# Nanobody variants against the peptide chaperone PqqD

The nanobody covered three neighbouring surfaces of PqqD, the pyrroloquinoline quinone biosynthesis peptide chaperone from Cyanophyceae: an acidic N-terminal strand, a central pair of strands and the C-terminal helix. CDR3 ran along the N-terminal strand, CDR2 paired with the edge of the central strands, and both reached the helix. All structures and binding outcomes here were computed by structure prediction, without laboratory measurement.

Target sequence: MIEEERVYYLDNLGFASGVRLHWSTARQQHWLLFPEGALFLNPTAVAILSICDGYRSFTAISQILSSQFCDVDINQVQNLLLQMLKRGLLINKTP

Starting nanobody: EVQLVESGGGLVQAGGSLRLSCAASGFTVGSNTVGWYRQAPGKQRVVVASIDSSIGEYYSNSVKGRFTISRDNAKNTVYLQMNSLKPEDTAVYYCAKEEITTRGLRLSTFIYWGQGTQVTVSS

The predicted pose of the binder on its target:
């Protein structure tokens, strides 16, 4: 299997076109919906993705999460955001 | 050392159900991204579903609502419950472990594949 290696940056992350966060009343769960499929999100992922509005730095995201939750693991937040960028579900919204 | 062994494939009538199992060794399924992919004859291998402890469960649109991925950490095994099967679900199904390493903002990915199990859905 060919190894893929990319460098990402974590500022101004927002949802790519066609990607949206959806609350399912029937399932009592948040989904991230996109043209290829859907993600059933863990509560931690919902908290992080809900504040990705395209205008926040990674530092600002980290500060908001630390103000709302105890024992926020910044590496875990970074890894989630990197995975969303790898999947093309988040993009950098800066000009 | 990483090994993934699929089982549970077979021939089934449309509308039927199968449960695939992926027995893993060399890593813990509860701490890694593990997914199911499929490859129909003459087509590319595509992701069907995956499970990740930090994100949740992914499903492609073609299987959402019909397939459920799950794991049993005690048995170190990942399952794919396939309900309401259609002829277009006919494929070789592969279990895969996605190894993602990060060094700062640098992300590297390896994929470890099982050997696959055939699922055939007849009309």
């Amino acid at each position: 299997m060919i190894e893929e290696e990319r460098v990402y940056y974590l500022d101004n992350l927002g949802f790519a076109s066609g990607v949206r966060l959806h609350w399912s009343t029937a399932r009592q769960q948040h989904w991230l919906l996109f043209p290829e499929g859907a993600l059933f999100l863990n509560p931690t992922a919902v908290a992080i993705l809900s504040i990705c509005d395209g205008y926040r730095s990674f530092t600002a995201i980290s500060q908001i999460l630390s103000s709302q939750f105890c024992d926020v693991d910044i590496n875990q937040v970074q890894n989630l955001l990197l995975q969303m960028l790898k999947r093309g579900l988040l993009i950098n919204k800066t000009p | 050392e990483v090994q993934l062994v699929e089982s549970g494939g077979g021939l089934v009538q449309a509308g039927g159900s199968l449960r695939l199992s992926c027995a893993a060794s060399g890593f813990t399924v509860g701490s890694n991204t593990v997914g199911w992919y499929r490859q129909a004859p003459g087509k590319q291998r595509v992701v069907v579903a995956s499970i990740d402890s930090s994100i949740g469960e992914y499903y492609s649109n073609s299987v959402k609502g019909r397939f459920t991925i799950s794991r049993d950490n005690a048995k170190n095994t990942v399952y794919l419950q396939m309900n309401s099967l259609k002829p277009e679900d006919t494929a070789v199904y592969y279990c895969a472990k996605e190894e993602i390493t990060t060094r700062g903002l640098r992300l590297s990915t390896f994929i470890y594949w099982g050997q696959g199990t055939q699922v055939t859905v007849s009309s």

Residues are numbered sequentially along each chain, not by an antibody scheme. Each variant was made from the best design so far, called the reference, and compared with it.

## 1. S54A

Binder S54, in CDR2, only grazed target N42, A45, L80 and Q83. With alanine there, predicted affinity was essentially unchanged, and the starting design remained the reference. A54 was similarly peripheral, suggesting that the hydroxyl contributed little.

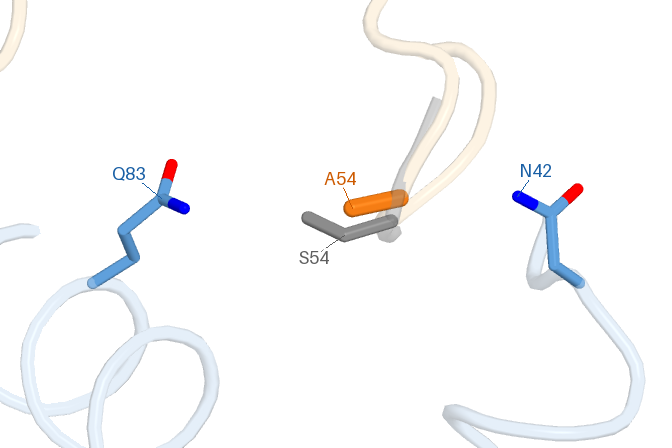
S54A near target N42 and Q83, with the old side chain gray, the new one orange and target residues blue. Dashes in these pictures mark polar contacts in a single prediction; the discussion ignores those that don't recur across predictions.

## 2. I55N

Binder I55, in CDR2, lay against target L39, Q83 and M84 and shared a backbone hydrogen bond with N42. Asparagine caused a large predicted loss and was dropped. The complex could not be modelled confidently, but a polar amide probably suited this largely hydrophobic patch poorly.

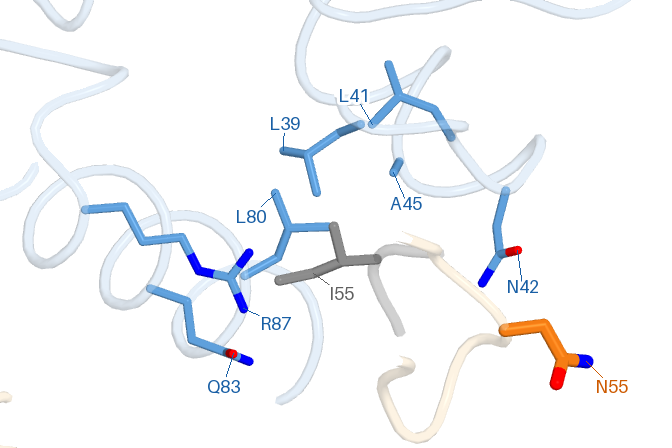
I55N overlaid on the earlier pose, near target L39, N42, L80 and Q83.

## 3. T109I

In CDR3, binder T109 paired its backbone with target E4 and rested against K86. Isoleucine was predicted to impair binding, so threonine stayed. The change replaced a hydroxyl with a larger nonpolar group, but without a reliable binding geometry the cause remained uncertain.

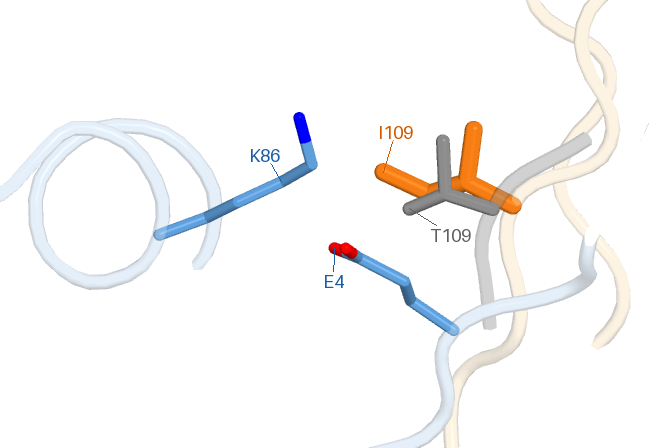
T109I overlaid on the earlier pose, beside target E4 and K86.

## 4. Y58F+I111L

Binder Y58, in CDR2, contacted target F34, G37 and L39, while binder I111, in CDR3, brushed target M1. Predicted affinity was higher, and this variant became the reference.

F58 lay against target F34, E36 and G37, and L111 formed a backbone hydrogen bond with target I2. Binder I55 also reached target L80. A ring without its hydroxyl may have fitted the turn between the strands better, but neither change was tested alone.

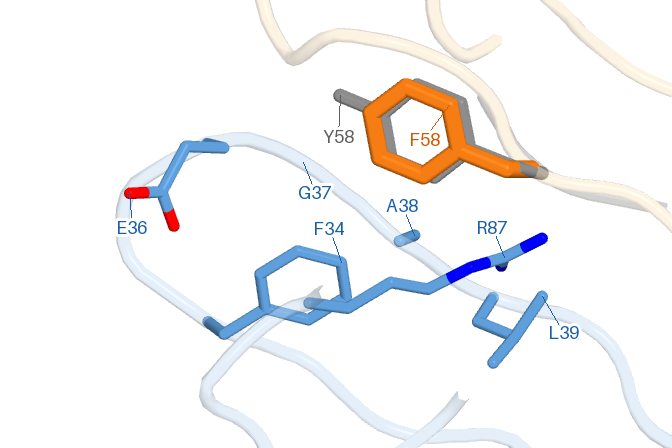
Y58F beside target F34, E36, G37 and L39.

## 5. S54L

Binder S54 made only glancing contact with target N42, A45, Q76 and L80. Leucine brought a predicted gain and was carried forward. L54 nestled against target Q76 and L80, and its backbone hydrogen-bonded to N42. Its longer hydrophobic side chain probably reached helix surface that serine and alanine could not cover.

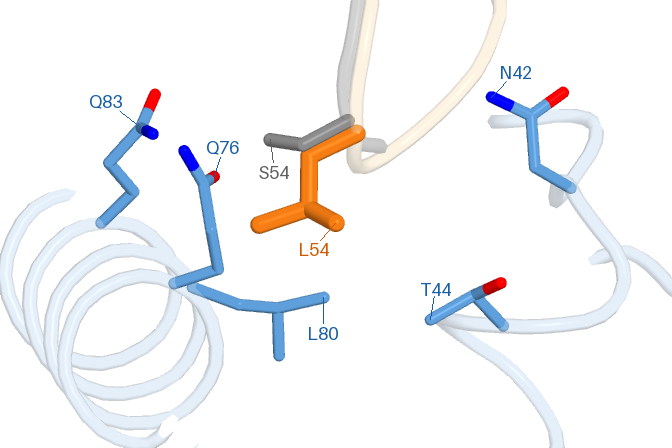
S54L with target N42, Q76 and L80.

## 6. F58T+T109S

Binder F58 covered target F34, E36 and G37, and binder T109 leaned on target K86. With both shortened, predicted affinity was much lower, and the reference stood.

T58 hydrogen-bonded to target R87, while S109 paired with the backbone of target R6 and touched L82. These new partners suggested that the binder had shifted, perhaps for want of the aromatic ring, though either change could have been responsible.

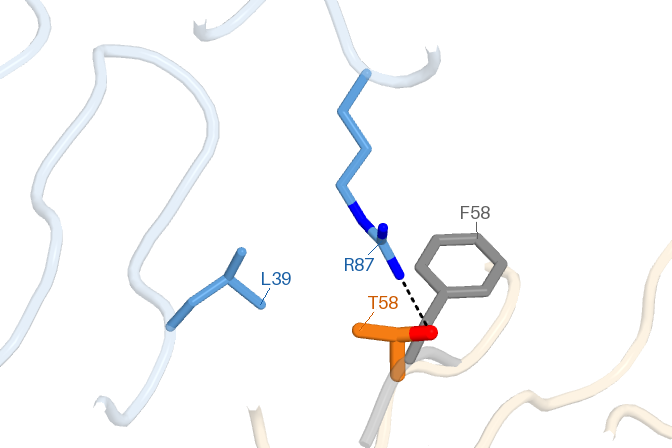
F58T near target L39 and R87, with the old binder overlaid on the new pose.

## 7. D52S+L111E

Binder D52, in CDR2, skimmed target N42 and Q83, and binder L111 had no consistent partner in this reference. The pair made no appreciable difference to predicted binding and was not kept.

S52 stayed peripheral, and E111 formed a backbone hydrogen bond with target I2, an interaction that did not require its acidic side chain. Binder L54 gained contact with target N79 but lost its bond to N42.

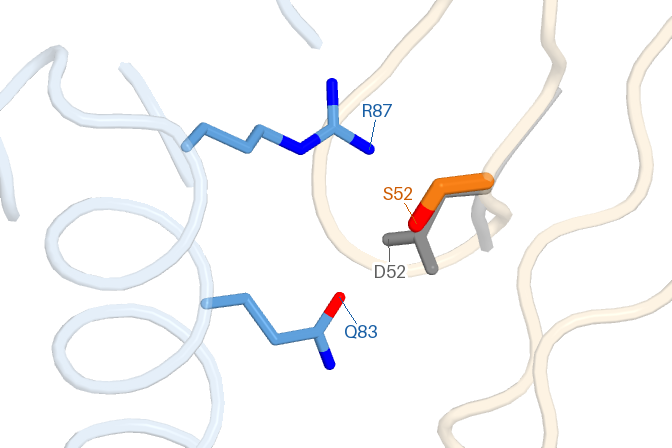
D52S near target Q83 and R87.

## 8. F110E

Binder F110, in CDR3, rested on target M1. Glutamate left predicted affinity about level, so phenylalanine stayed. E110 touched target M1 and I2 and hydrogen-bonded to the M1 backbone, possibly making up for the missing ring.

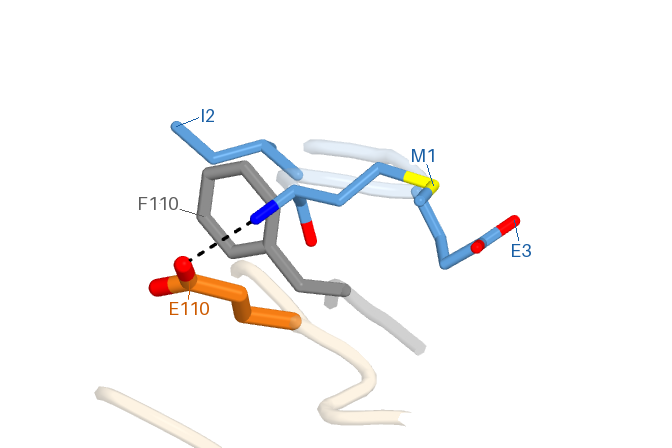
F110E beside target M1, I2 and E3.

## 9. T102L

In CDR3, binder T102 hydrogen-bonded to target N79 and touched L82. Leucine gave a predicted loss and was discarded. L102 contacted both residues but could not form the side-chain hydrogen bond, suggesting that a small polar residue suited this part of the helix better.

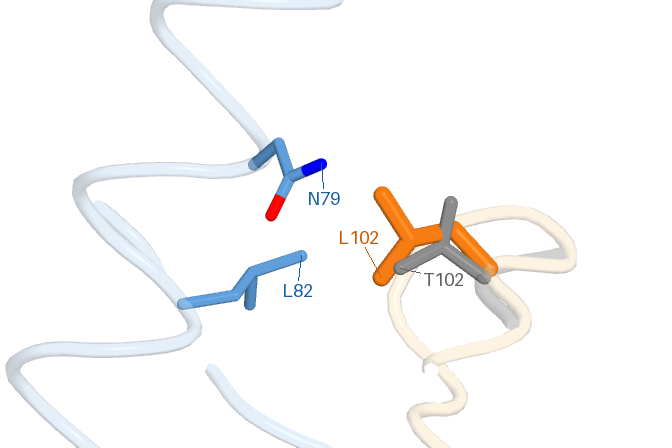
T102L with target N79 and L82.

## 10. D52S

Binder D52, in marginal contact with target N42 and Q83, was now changed alone. Serine was predicted to improve binding and entered the reference.

S52 itself hardly met the target, but binder L54 again exchanged its bond to target N42 for contact with N79. Removing the charge may have let CDR2 settle differently, although the contacts gave no clear explanation. The result implied that L111E had offset the benefit in variant 7, perhaps by adding negative charge near the acidic strand.

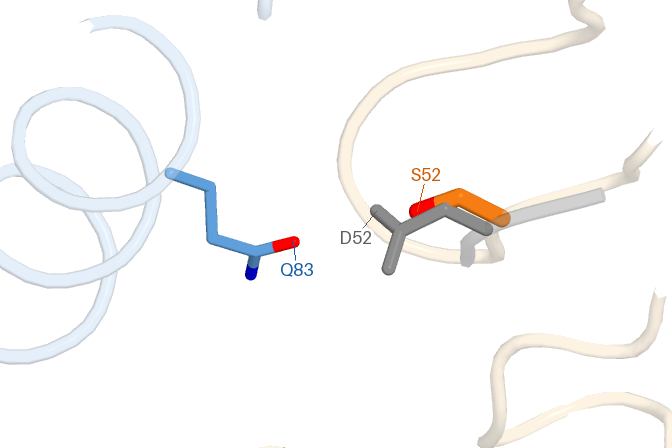
D52S near target Q83.

## 11. F58Y+I100T

Binder F58 sat against target F34, E36 and G37, and binder I100, in CDR3, against target Q83. Predicted affinity was lower, and neither change was retained.

Y58 still touched target F34 and G37 and hydrogen-bonded to the E36 backbone. T100 scarcely reached target Q83, and binder L107 lost contact with that residue. Poorer coverage of the helix was a plausible cause, but could not be separated from the return of tyrosine.

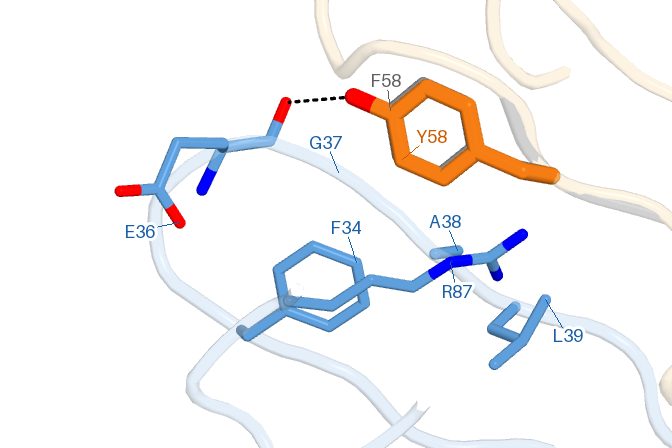
F58Y beside target F34, E36 and G37.

## 12. S108R

Binder S108, in CDR3, touched target E5. Arginine produced neither a clear predicted gain nor a loss, leaving the reference in place. R108 kept that contact and added a salt bridge to target E3. The cost of desolvating and ordering a long side chain may have cancelled the attraction.

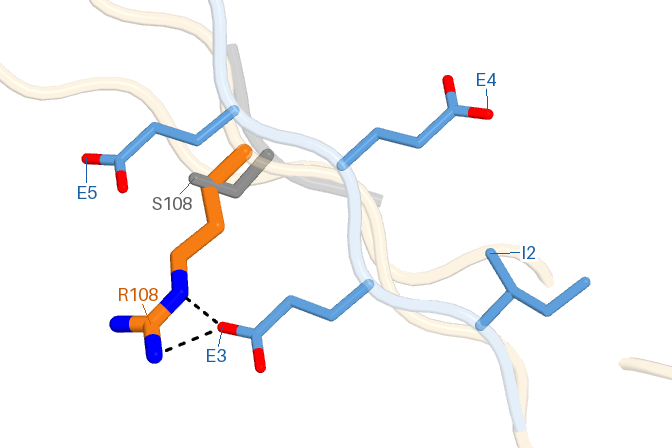
S108R along target I2, E3, E4 and E5.

## 13. S53I+R106N

The backbone of binder S53, in CDR2, hydrogen-bonded to target N42, while binder R106, in CDR3, lay across target E5 and V7. Together the changes were predicted to impair binding severely and were dropped.

I53 preserved the backbone bond, whereas N106 only skimmed the target strand. Losing a long, positive side chain beside acidic residues may have mattered, though a penalty from the bulkier I53 remained possible.

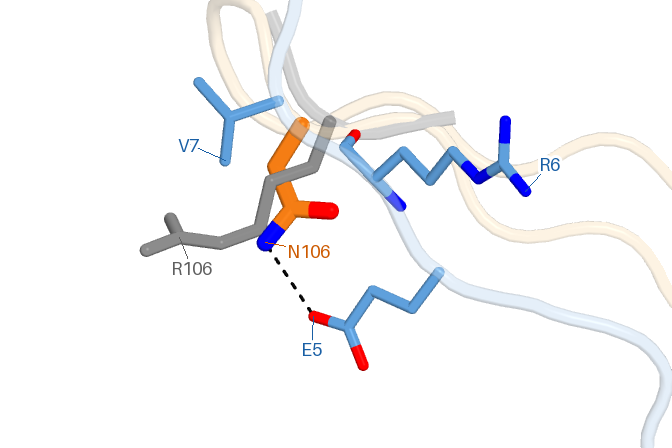
R106N with target E5, R6 and V7.

## 14. T109W

Binder T109 made backbone hydrogen bonds with target E3 and E4 and contacted K86. A predicted loss followed the change to tryptophan, which was not kept.

W109 touched target K86 and R87, but its bond to E3 was gone, as was the salt bridge from binder E98 to target K86. Taken with T109I, this suggested little tolerance for larger hydrophobic residues here.

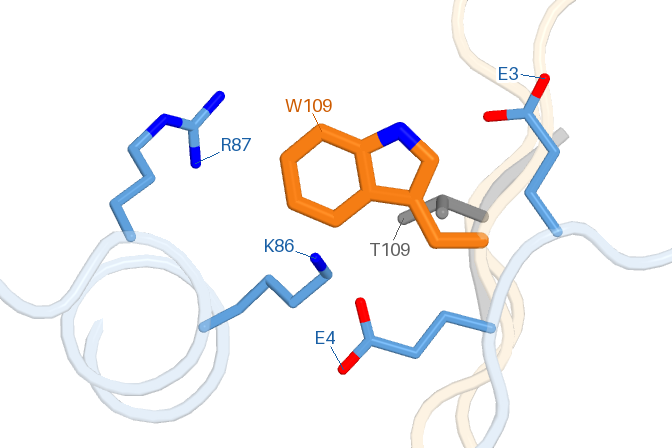
T109W among target E3, E4, K86 and R87.

## 15. I55L

Binder I55 contacted target L39, L80, Q83 and M84, with its backbone bonded to N42. Predicted affinity was similar with leucine, and isoleucine stayed. L55 traded target L39 and Q83 for R87 while keeping the rest, so an aliphatic residue of equal size appeared acceptable.

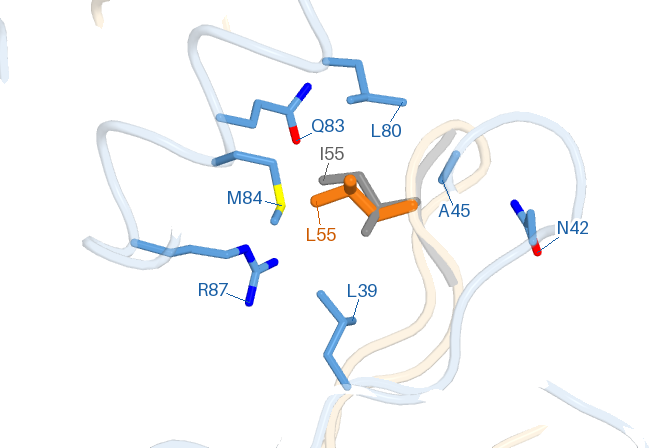
I55L among target L39, L80, M84 and R87.

## 16. I55F

Binder I55, on the same patch of target L39, L80, Q83 and M84, was next changed to phenylalanine. The predicted loss was large, and the reference held.

F55 kept most of the local contacts, but binder E57 lost its salt bridge to target R27, and binder F58 lost contact with target E36. The larger ring probably displaced the neighbouring stretch of CDR2.

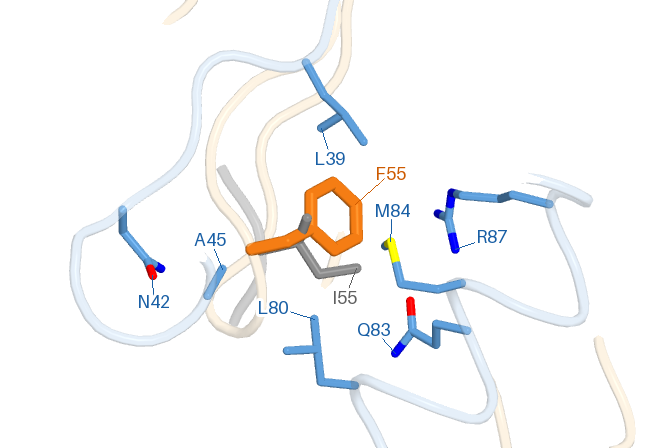
I55F among target L39, L80, M84 and R87.

## 17. E98P

Binder E98, near the start of CDR3, formed a salt bridge with target K86. Predicted affinity was far lower with proline, which was rejected. No dependable pose emerged. Proline removes the charge and restricts the backbone, and either effect might have unsettled the loop.

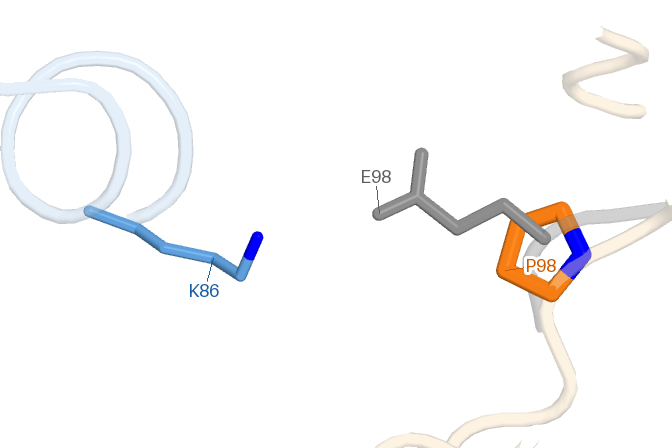
E98P overlaid on the earlier pose, near target K86.

## 18. E57T+L105I

Binder E57, in CDR2, formed a salt bridge with target R27 and a backbone bond with F40. Binder L105, in CDR3, paired with the backbone of target Y8 and lay against Y8 and L10. The variant showed a large predicted loss and was set aside.

T57 had no stable partner, while I105 paired with target L10 and touched Y9 and D11. CDR3 had apparently slipped along the target, but the loss could not be assigned to either change alone.

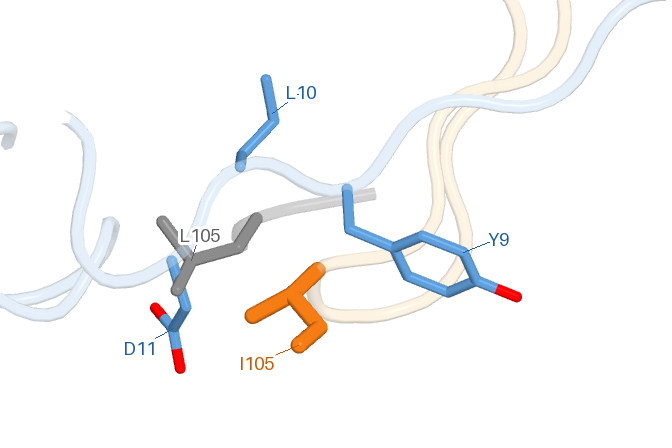
L105I near target Y9, L10 and D11, with the old binder overlaid on the new pose.

## The final design

The best design carried D52S+S54L+Y58F+I111L, accumulated from variants 4, 5 and 10. Its predicted affinity was much higher than that of the starting nanobody, and its interface was modelled with confidence.

Final sequence: EVQLVESGGGLVQAGGSLRLSCAASGFTVGSNTVGWYRQAPGKQRVVVASISSLIGEFYSNSVKGRFTISRDNAKNTVYLQMNSLKPEDTAVYYCAKEEITTRGLRLSTFLYWGQGTQVTVSS

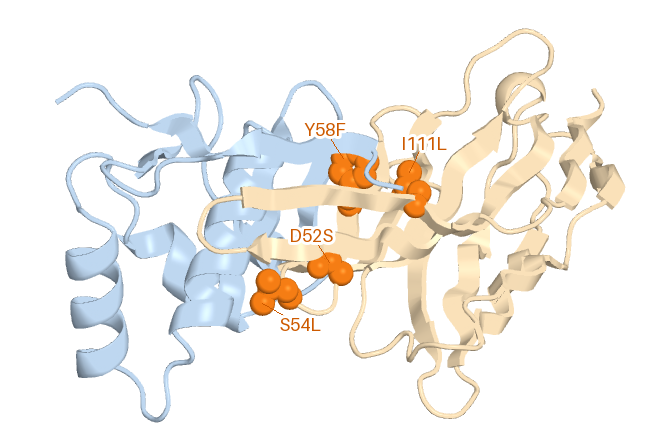
The final complex, with the target pale blue, the binder pale orange and side chains that differ from the start as orange spheres.

## What this target wants from a binder

The predictions favored backbone pairing along both target strand edges, with hydrophobic side chains covering the helix. In CDR2, that meant serine rather than aspartate at 52, leucine at 54 to reach target Q76 and L80, and isoleucine or leucine at 55. In CDR3, they favored glutamate at 98 opposite target K86, and threonine at 102 and 109.

Paired changes gave less direct support for keeping binder E57, an aromatic ring at 58, I100, L105 and R106. Binder Y59 and L107 also carried the modelled interface but were never varied, while positions 108 and 110 tolerated the charged residues tried.

The predictions disfavored a polar or aromatic residue at 55, larger hydrophobic residues at 102 or 109, proline at 98, and combinations that shifted the strand pairing. They favored covering nearby helix surface while leaving that pairing intact.